The target is serine and arginine rich splicing factor 11.

Target sequence: MNCTTNVVQVTNVSPSTTSEQMRMLFGFLGTIEELKLFPPDESPLPVTSRVCFVKFQESESVGVSQHLTNTVFVDRALIVVPFAEEGKSRAPSLMAESGPLPANRGL

Starting nanobody, numbered sequentially along the chain: QVQLVESGGGSVQAGGSLRLSCAASGSTSSIGVVGWFRQAPGKEREGVAALVRSIGITYYANSVKGRFTVSLDNAKNTVYLQMNSLKPEDTALYYCAASVAKEGMVFRPSFYQYWGQGTQVTVSA

Computed backbone of the complex, before any changes:
């Protein structure tokens, strides 16, 4: 696991959870630079769960926020893991694999 | 000004339970977050649990999750830490802390402006 990231991925988020609720929750674990919830608040898509990415100002907050794993928020237990952005500095050997992660194209 | 007084500490055998109380007085309406910290001899003070009043969310360190529960009695201005399935490694001086901040890191001691004197919890094998 790469502990140098400032980003966490949060999964198993209730479809009724808003980006404001996520910001309030994670804002007590560190200063948030950026937060994105998918699908976004205004989306009419019928989903069974949402995914949230939280970028903190300090990488210490990535470790602290993992305490929220298995914490029930709204109606289900969250899963919080560090999210590493590896594709932007790939070595040639990593690019030779049919990568499932188009880090420079999919983000 | 806020004053915090902890109580409920004591000695218990492993597997036992204790409930700590943190009674707050003074300008308590300004308190947004109450946290519990502990410090074992020779170790740094560590965050155990926190309750954020505005969103009603509790936070737990992984070492106590599932065993400890924070609750709030607004009428008594008292926060509780129910500690179940206690282990010898839970032995520590337990502190209640309060913060008026509306954002910050609940497990960081510098987030809190008000502290109690602490109550000792000792868990024997």
């Amino acid at each position: 696991m790469n502990c140098t990231t400032n980003v966490v991925q949060v999964t198993n988020v209730s479809p009724s959870t808003t980006s404001e609720q996520m910001r309030m929750l994670f804002g007590f674990l560190g200063t948030i630079e950026e937060l994105k919830l998918f699908p976004p608040d205004e989306s009419p898509l019928p989903v069974t769960s949402r995914v949230c990415f939280v970028k903190f100002q300090e990488s210490e907050s990535v470790g602290v926020s993992q305490h929220l794993t298995n914490t029930v928020f709204v109606d289900r237990a969250l899963i919080v893991v560090p999210f590493a952005e590896e594709g932007k500095s790939r070595a040639p050997s990593l690019m030779a694999e049919s990568g499932p992660l188009p880090a420079n194209r999919g983000l | 000004q806020v004053q915090l007084v902890e109580s409920g500490g004591g000695s218990v055998q492993a597997g036992g339970s204790l409930r700590l109380s943190c009674a707050a007085s003074g300008s308590t309406s300004s308190i947004g977050v109450v946290g519990w910290f502990r410090q074992a001899p020779g170790k740094e003070r560590e965050g155990v649990a926190a309750l954020v009043r505005s969103i009603g969310i509790t936070y737990y360190a992984n070492s106590v999750k599932g065993r400890f529960t924070v609750s709030l009695d607004n009428a008594k201005n008292t926060v509780y830490l129910q500690m179940n399935s206690l282990k010898p490694e839970d032995t520590a001086l337990y502190y209640c802390a309060a913060s008026v901040a509306k954002e910050g890191m609940v497990f960081r001691p510098s987030f809190y402006q008000y502290w109690g004197q602490g109550t000792q919890v000792t868990v024997s094998a």

All structures and outcomes described here are computational predictions, and none has been checked by experiment.

## Round 1: K102I

K102I replaces a CDR3 lysine that only grazes the target's Phe28. Built from the starting design, the variant is predicted to be by far the weaker binder and is discarded. It cannot be placed reliably on the target. So marginal a contact does not explain the loss, although a β-branched residue may distort the loop.

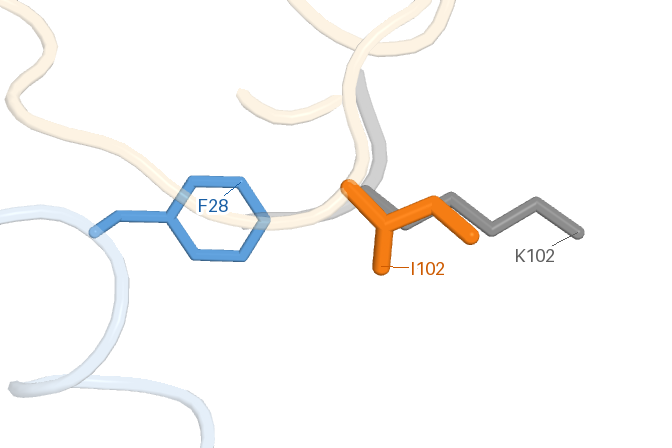
K102I overlaid on the earlier pose, with the old side chain in gray, the new in orange and target Phe28 in blue. Throughout, dashed lines are the polar contacts of just the one model drawn; some don't hold up in repeat predictions, and the text doesn't count them.

## Round 2: G32N

G32N adds a side chain at a CDR1 glycine with no stable target contact. The prediction is a better binder, and the variant becomes the running best. Asn32 brushes the target's Phe28 and may also steady CDR1, being less flexible than glycine.

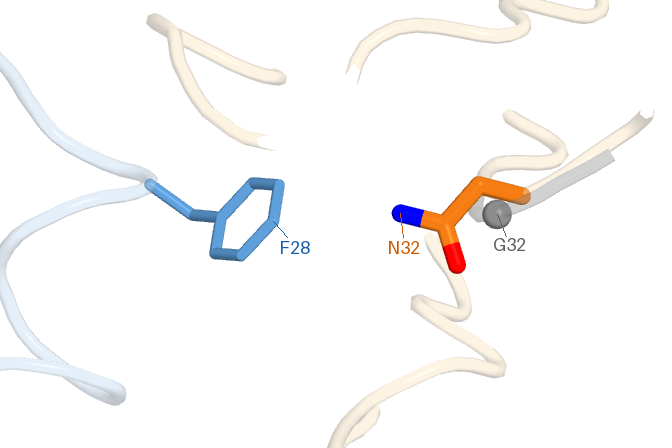
G32N beside target Phe28.

## Round 3: I55F

In CDR2, Ile55 rests against the target's Met24 and Phe28. I55F makes predicted binding essentially no different, so isoleucine stays. Phe55 keeps Met24 but exchanges Phe28 for the target's Leu25 and Phe73, apparently an even trade of hydrophobic contacts.

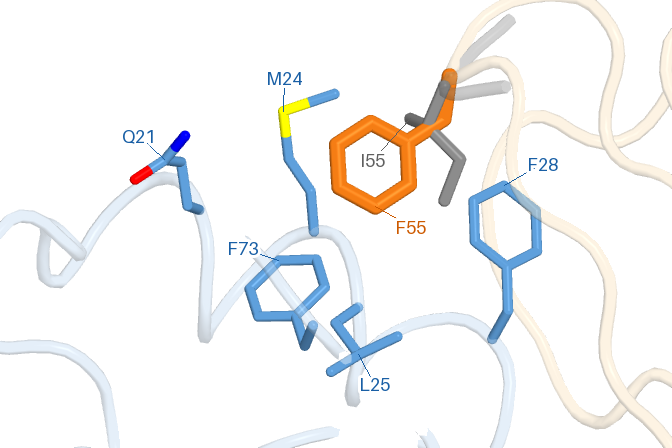
I55F among target Met24, Leu25, Phe28 and Phe73.

## Round 4: V52I

V52I enlarges a CDR2 valine that lies against the target's Phe28. Should it be adopted, the target is expected to be held more weakly, so Val52 is retained. Ile52 meets the same ring and gains no partner, which suggests that the extra carbon is poorly accommodated.

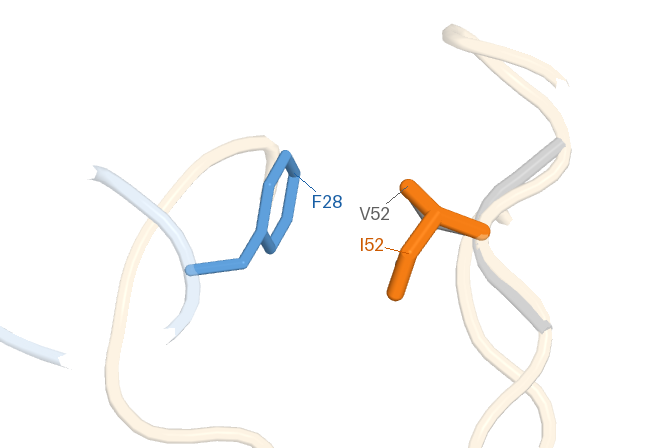
V52I next to target Phe28.

## Round 5: F111D

F111D puts a carboxylate in place of a CDR3 ring that contacts the target's Phe28. The variant's computed affinity is roughly maintained, and the running best stands. Asp111 has no lasting contact, and a backbone hydrogen bond between binder Gly104 and target Gly27 disappears. The contacts do not explain why these losses cost so little.

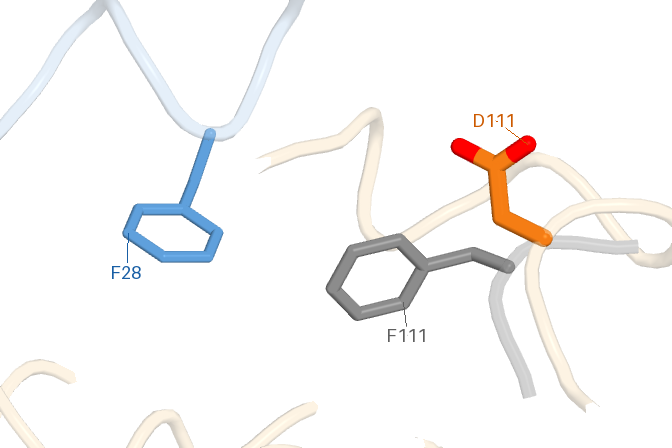
F111D with target Phe28.

## Round 6: I57T and M105F

I57T alters a CDR2 residue packed against the target's Leu25 and Phe73, while M105F alters a CDR3 residue touching its Leu29, Glu60 and Ser61. When both are applied, binding is predicted to weaken sharply, and neither is kept. No dependable binding mode emerges. Threonine may be too polar for its hydrophobic neighbours, or phenylalanine too rigid to replace methionine, but the effects cannot be separated.

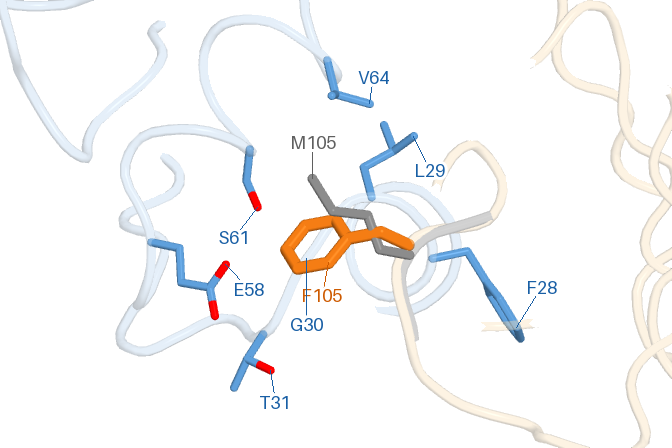
M105F overlaid on the earlier pose, near target Leu29, Gly30, Ser61 and Val64.

## Round 7: F111W

F111W enlarges the CDR3 ring adjoining the target's Phe28. Made from the running best, the variant is modelled as the stronger binder, and the substitution is carried forward with G32N. Trp111 still meets Phe28, and binder Gly104 gains a backbone hydrogen bond to target Gly30, although binder Met105 leaves target Leu29 and Glu60. Since aspartate is tolerated here, phenylalanine probably contributes little, whereas the broader indole may cover Phe28 better and reseat the loop.

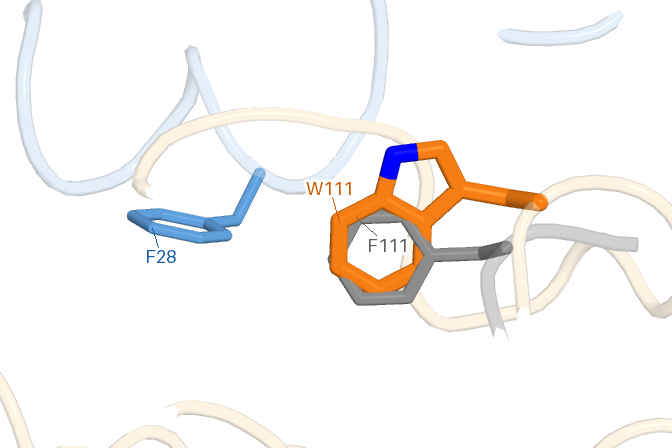
F111W beside target Phe28.

## Round 8: S54Y

S54Y replaces a small CDR2 residue in glancing contact with the target's Phe28. The predicted result is a much worse binder, and serine stays. Despite its size, Tyr54 finds no steady partner, so the ring may fit poorly in this part of the loop.

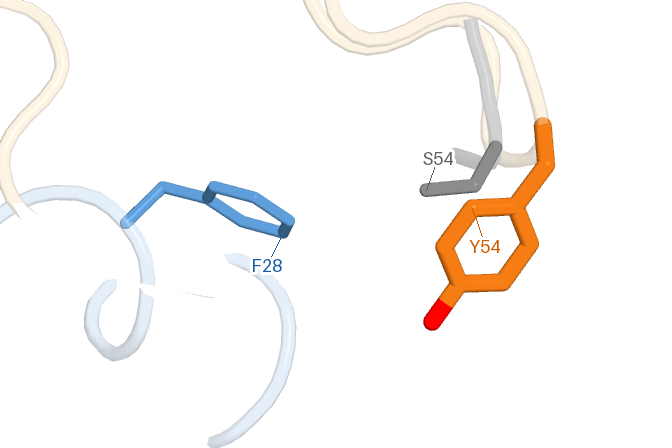
S54Y with target Phe28.

## Round 9: A101V

Ala101, in CDR3, just reaches the target's Phe28. A101V makes modelled binding weaker and is set aside. Val101 touches Phe28 equally lightly, while binder Phe107 loses its contact with target Leu29, suggesting that the branched side chain shifts the loop.

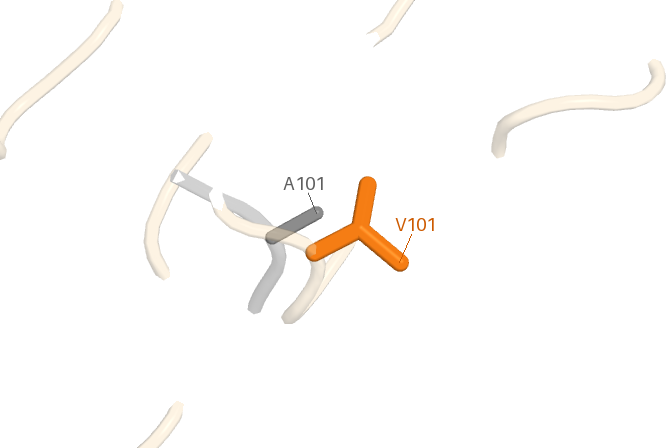
A101V, with no target residue near enough to draw.

## Round 10: I57V and V106L

I57V shortens a CDR2 residue now resting on the target's Leu25. V106L lengthens a CDR3 residue that contacts the target's Phe28 and shares a backbone hydrogen bond with it. With both adopted, the target is predicted to be held more tightly, and the pair joins the running best.

Leu106 preserves both interactions and also reaches target Leu29. Val57 only skims target Leu25 and Phe73, and binder Tyr59 loses its contact with Phe28. Leucine's added hydrophobic reach is a plausible explanation, but neither substitution is tested alone.

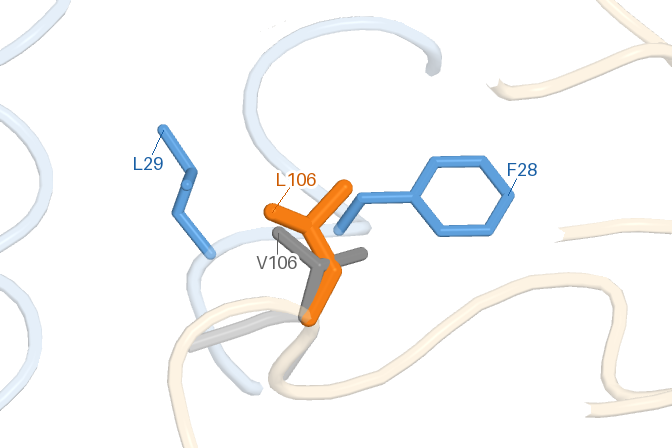
V106L beside target Phe28 and Leu29.

## Round 11: G56D

G56D introduces a charge at a CDR2 glycine with no persistent target contact. The variant's predicted affinity decreases, and glycine is kept. Asp56 also lacks a stable partner, so the contacts offer no explanation; the loop may need glycine's conformational freedom.

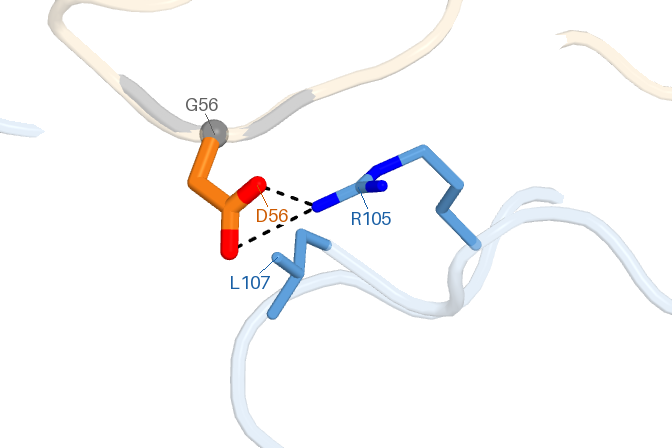
G56D, with the old binder overlaid on the new pose, near target Arg105 and Leu107.

## Round 12: S54V

S54V returns to the CDR2 serine at the edge of the target's Phe28. When it is applied, binding is expected to weaken greatly, so it is rejected. Val54, like Tyr54, makes no consistent contact. Both are bulkier and more hydrophobic than serine, whose small polar side chain may help to shape CDR2.

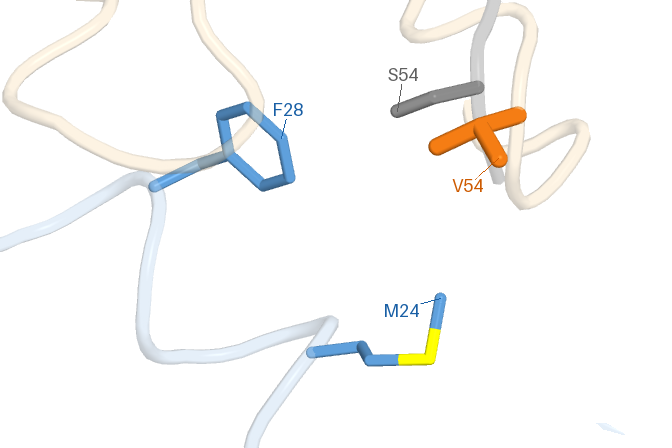
S54V with target Met24 and Phe28.

## Round 13: Y59F

Y59F removes the hydroxyl from a CDR2 tyrosine that hydrogen bonds to the backbone of the target's Leu25 and nestles among its Leu25, Leu29 and Leu68. Derived from the running best, the variant is computed to be the weaker binder and is dropped.

Phe59 keeps all three leucines but loses the hydrogen bond, the likeliest cause. Binder Ile55 and Val57 gain packing against target Leu25 and Phe73, respectively, while binder Leu106 and Phe107 both lose Leu29, so the hydroxyl may also help to position the nanobody.

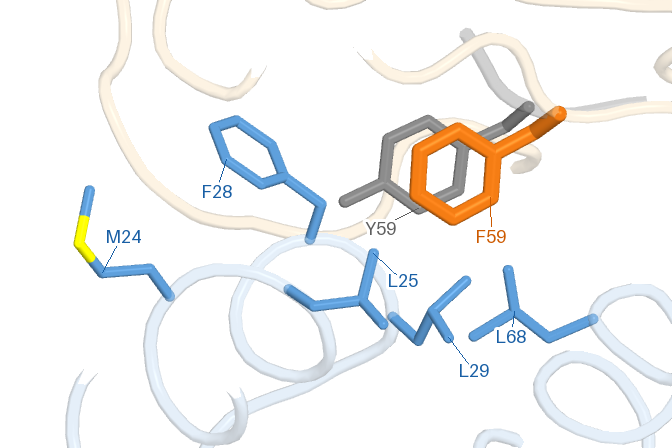
Y59F among target Leu25, Leu29 and Leu68.

## Round 14: Q113E

Q113E converts an amide to an acid at a CDR3 position without steady target contact. The prediction is no appreciable change in binding, and Gln113 remains. Glu113 is likewise unengaged, which probably explains why its charge matters little.

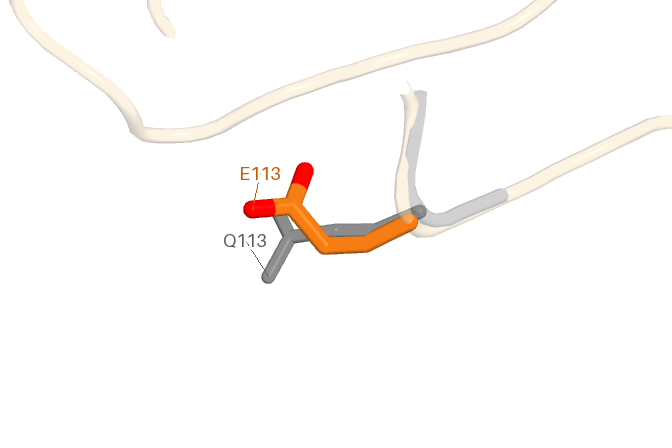
Q113E, with no target residue close enough to show.

## Round 15: I55R

I55R places a positive charge where the CDR2 isoleucine meets the target's Met24 and Phe28. It makes predicted binding far weaker and is not retained. No reliable bound arrangement is found. Given that phenylalanine is tolerated, this patch seems to accept a larger hydrophobic group but not a long, charged one.

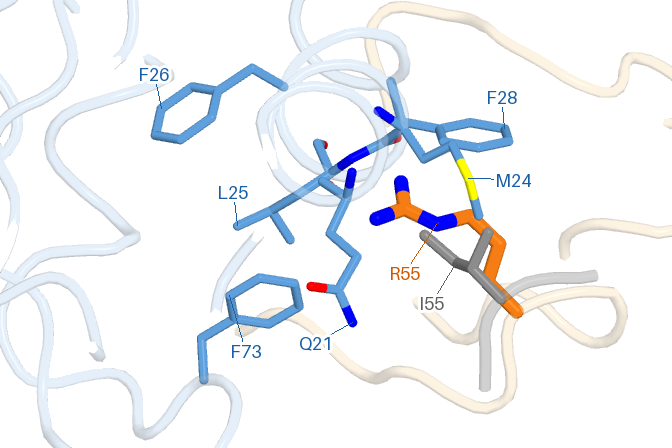
I55R overlaid on the earlier pose, near target Met24, Leu25, Phe28 and Phe73.

## Round 16: G104D

G104D replaces a CDR3 glycine whose backbone hydrogen bonds to the backbone of the target's Gly27, Leu29 and Gly30. Were it adopted, the target would be held far more weakly according to the prediction, so glycine stays. The variant has no trustworthy placement, probably because such closely apposed backbones leave no room for a charged side chain.

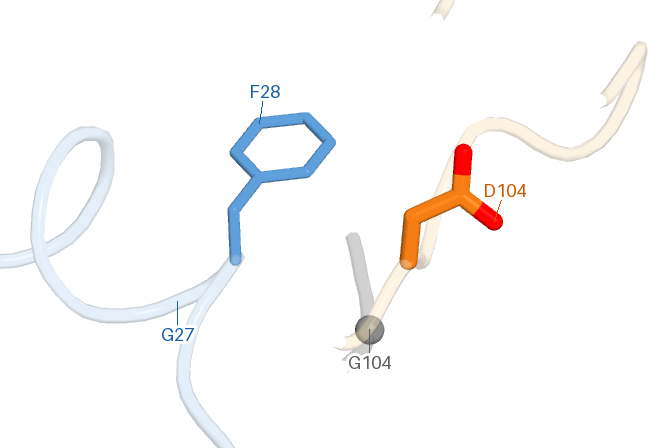
G104D overlaid on the earlier pose, near target Gly27 and Phe28.

## The final design

The best design overall comes from round 10 and carries G32N, I57V, V106L and F111W. It is predicted to bind far better than the starting nanobody, and its interface is modelled with confidence.

Final sequence: QVQLVESGGGSVQAGGSLRLSCAASGSTSSINVVGWFRQAPGKEREGVAALVRSIGVTYYANSVKGRFTVSLDNAKNTVYLQMNSLKPEDTALYYCAASVAKEGMLFRPSWYQYWGQGTQVTVSA

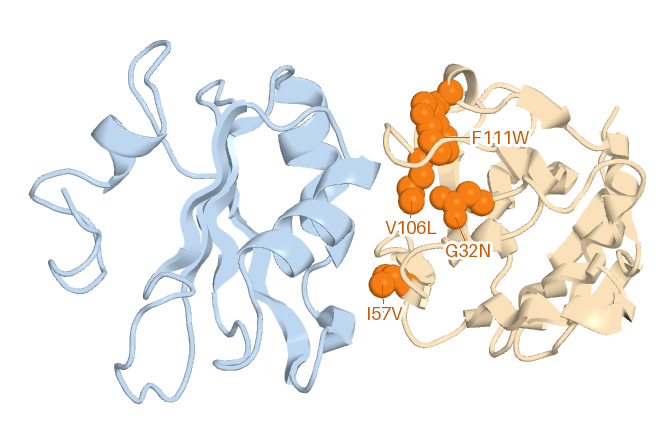
The final complex, with the target in pale blue, the binder in pale orange and the substituted side chains as orange spheres.

## What the target asks of a binder

The predictions favor hydrophobic coverage of the target's helical Met24, Leu25, Phe28 and Leu29. Phe28 is the hub, surrounded by the binder's Val33, Val52, Ile55, Leu106 and Trp111. Valine is preferred to isoleucine at binder position 52, a nonpolar residue suits 55, and tryptophan does best at 111. Asn32 helps at the margin, while Leu106 and Val57 are supported only as a pair. Binder Phe107 extends the coverage to target Leu29, Val64 and His67.

Polar contacts appear to align this surface, with the predictions favoring tyrosine at binder position 59 and glycine at 104, both hydrogen bonded to the target backbone. Framework Asn62 and Lys65 hydrogen bond to target His67, Lys65 also to Thr69, and binder Arg108 forms salt bridges with target Glu58 and Glu60, although no round tests these three positions.

Within the binder, the predictions argue against arginine at 55, aspartate in place of Gly56 or Gly104, larger hydrophobic residues at 54, β-branched residues at 101 and 102, and Thr57 combined with Phe105. Several of these positions scarcely meet the target, which suggests that preserving loop shape matters alongside direct contact.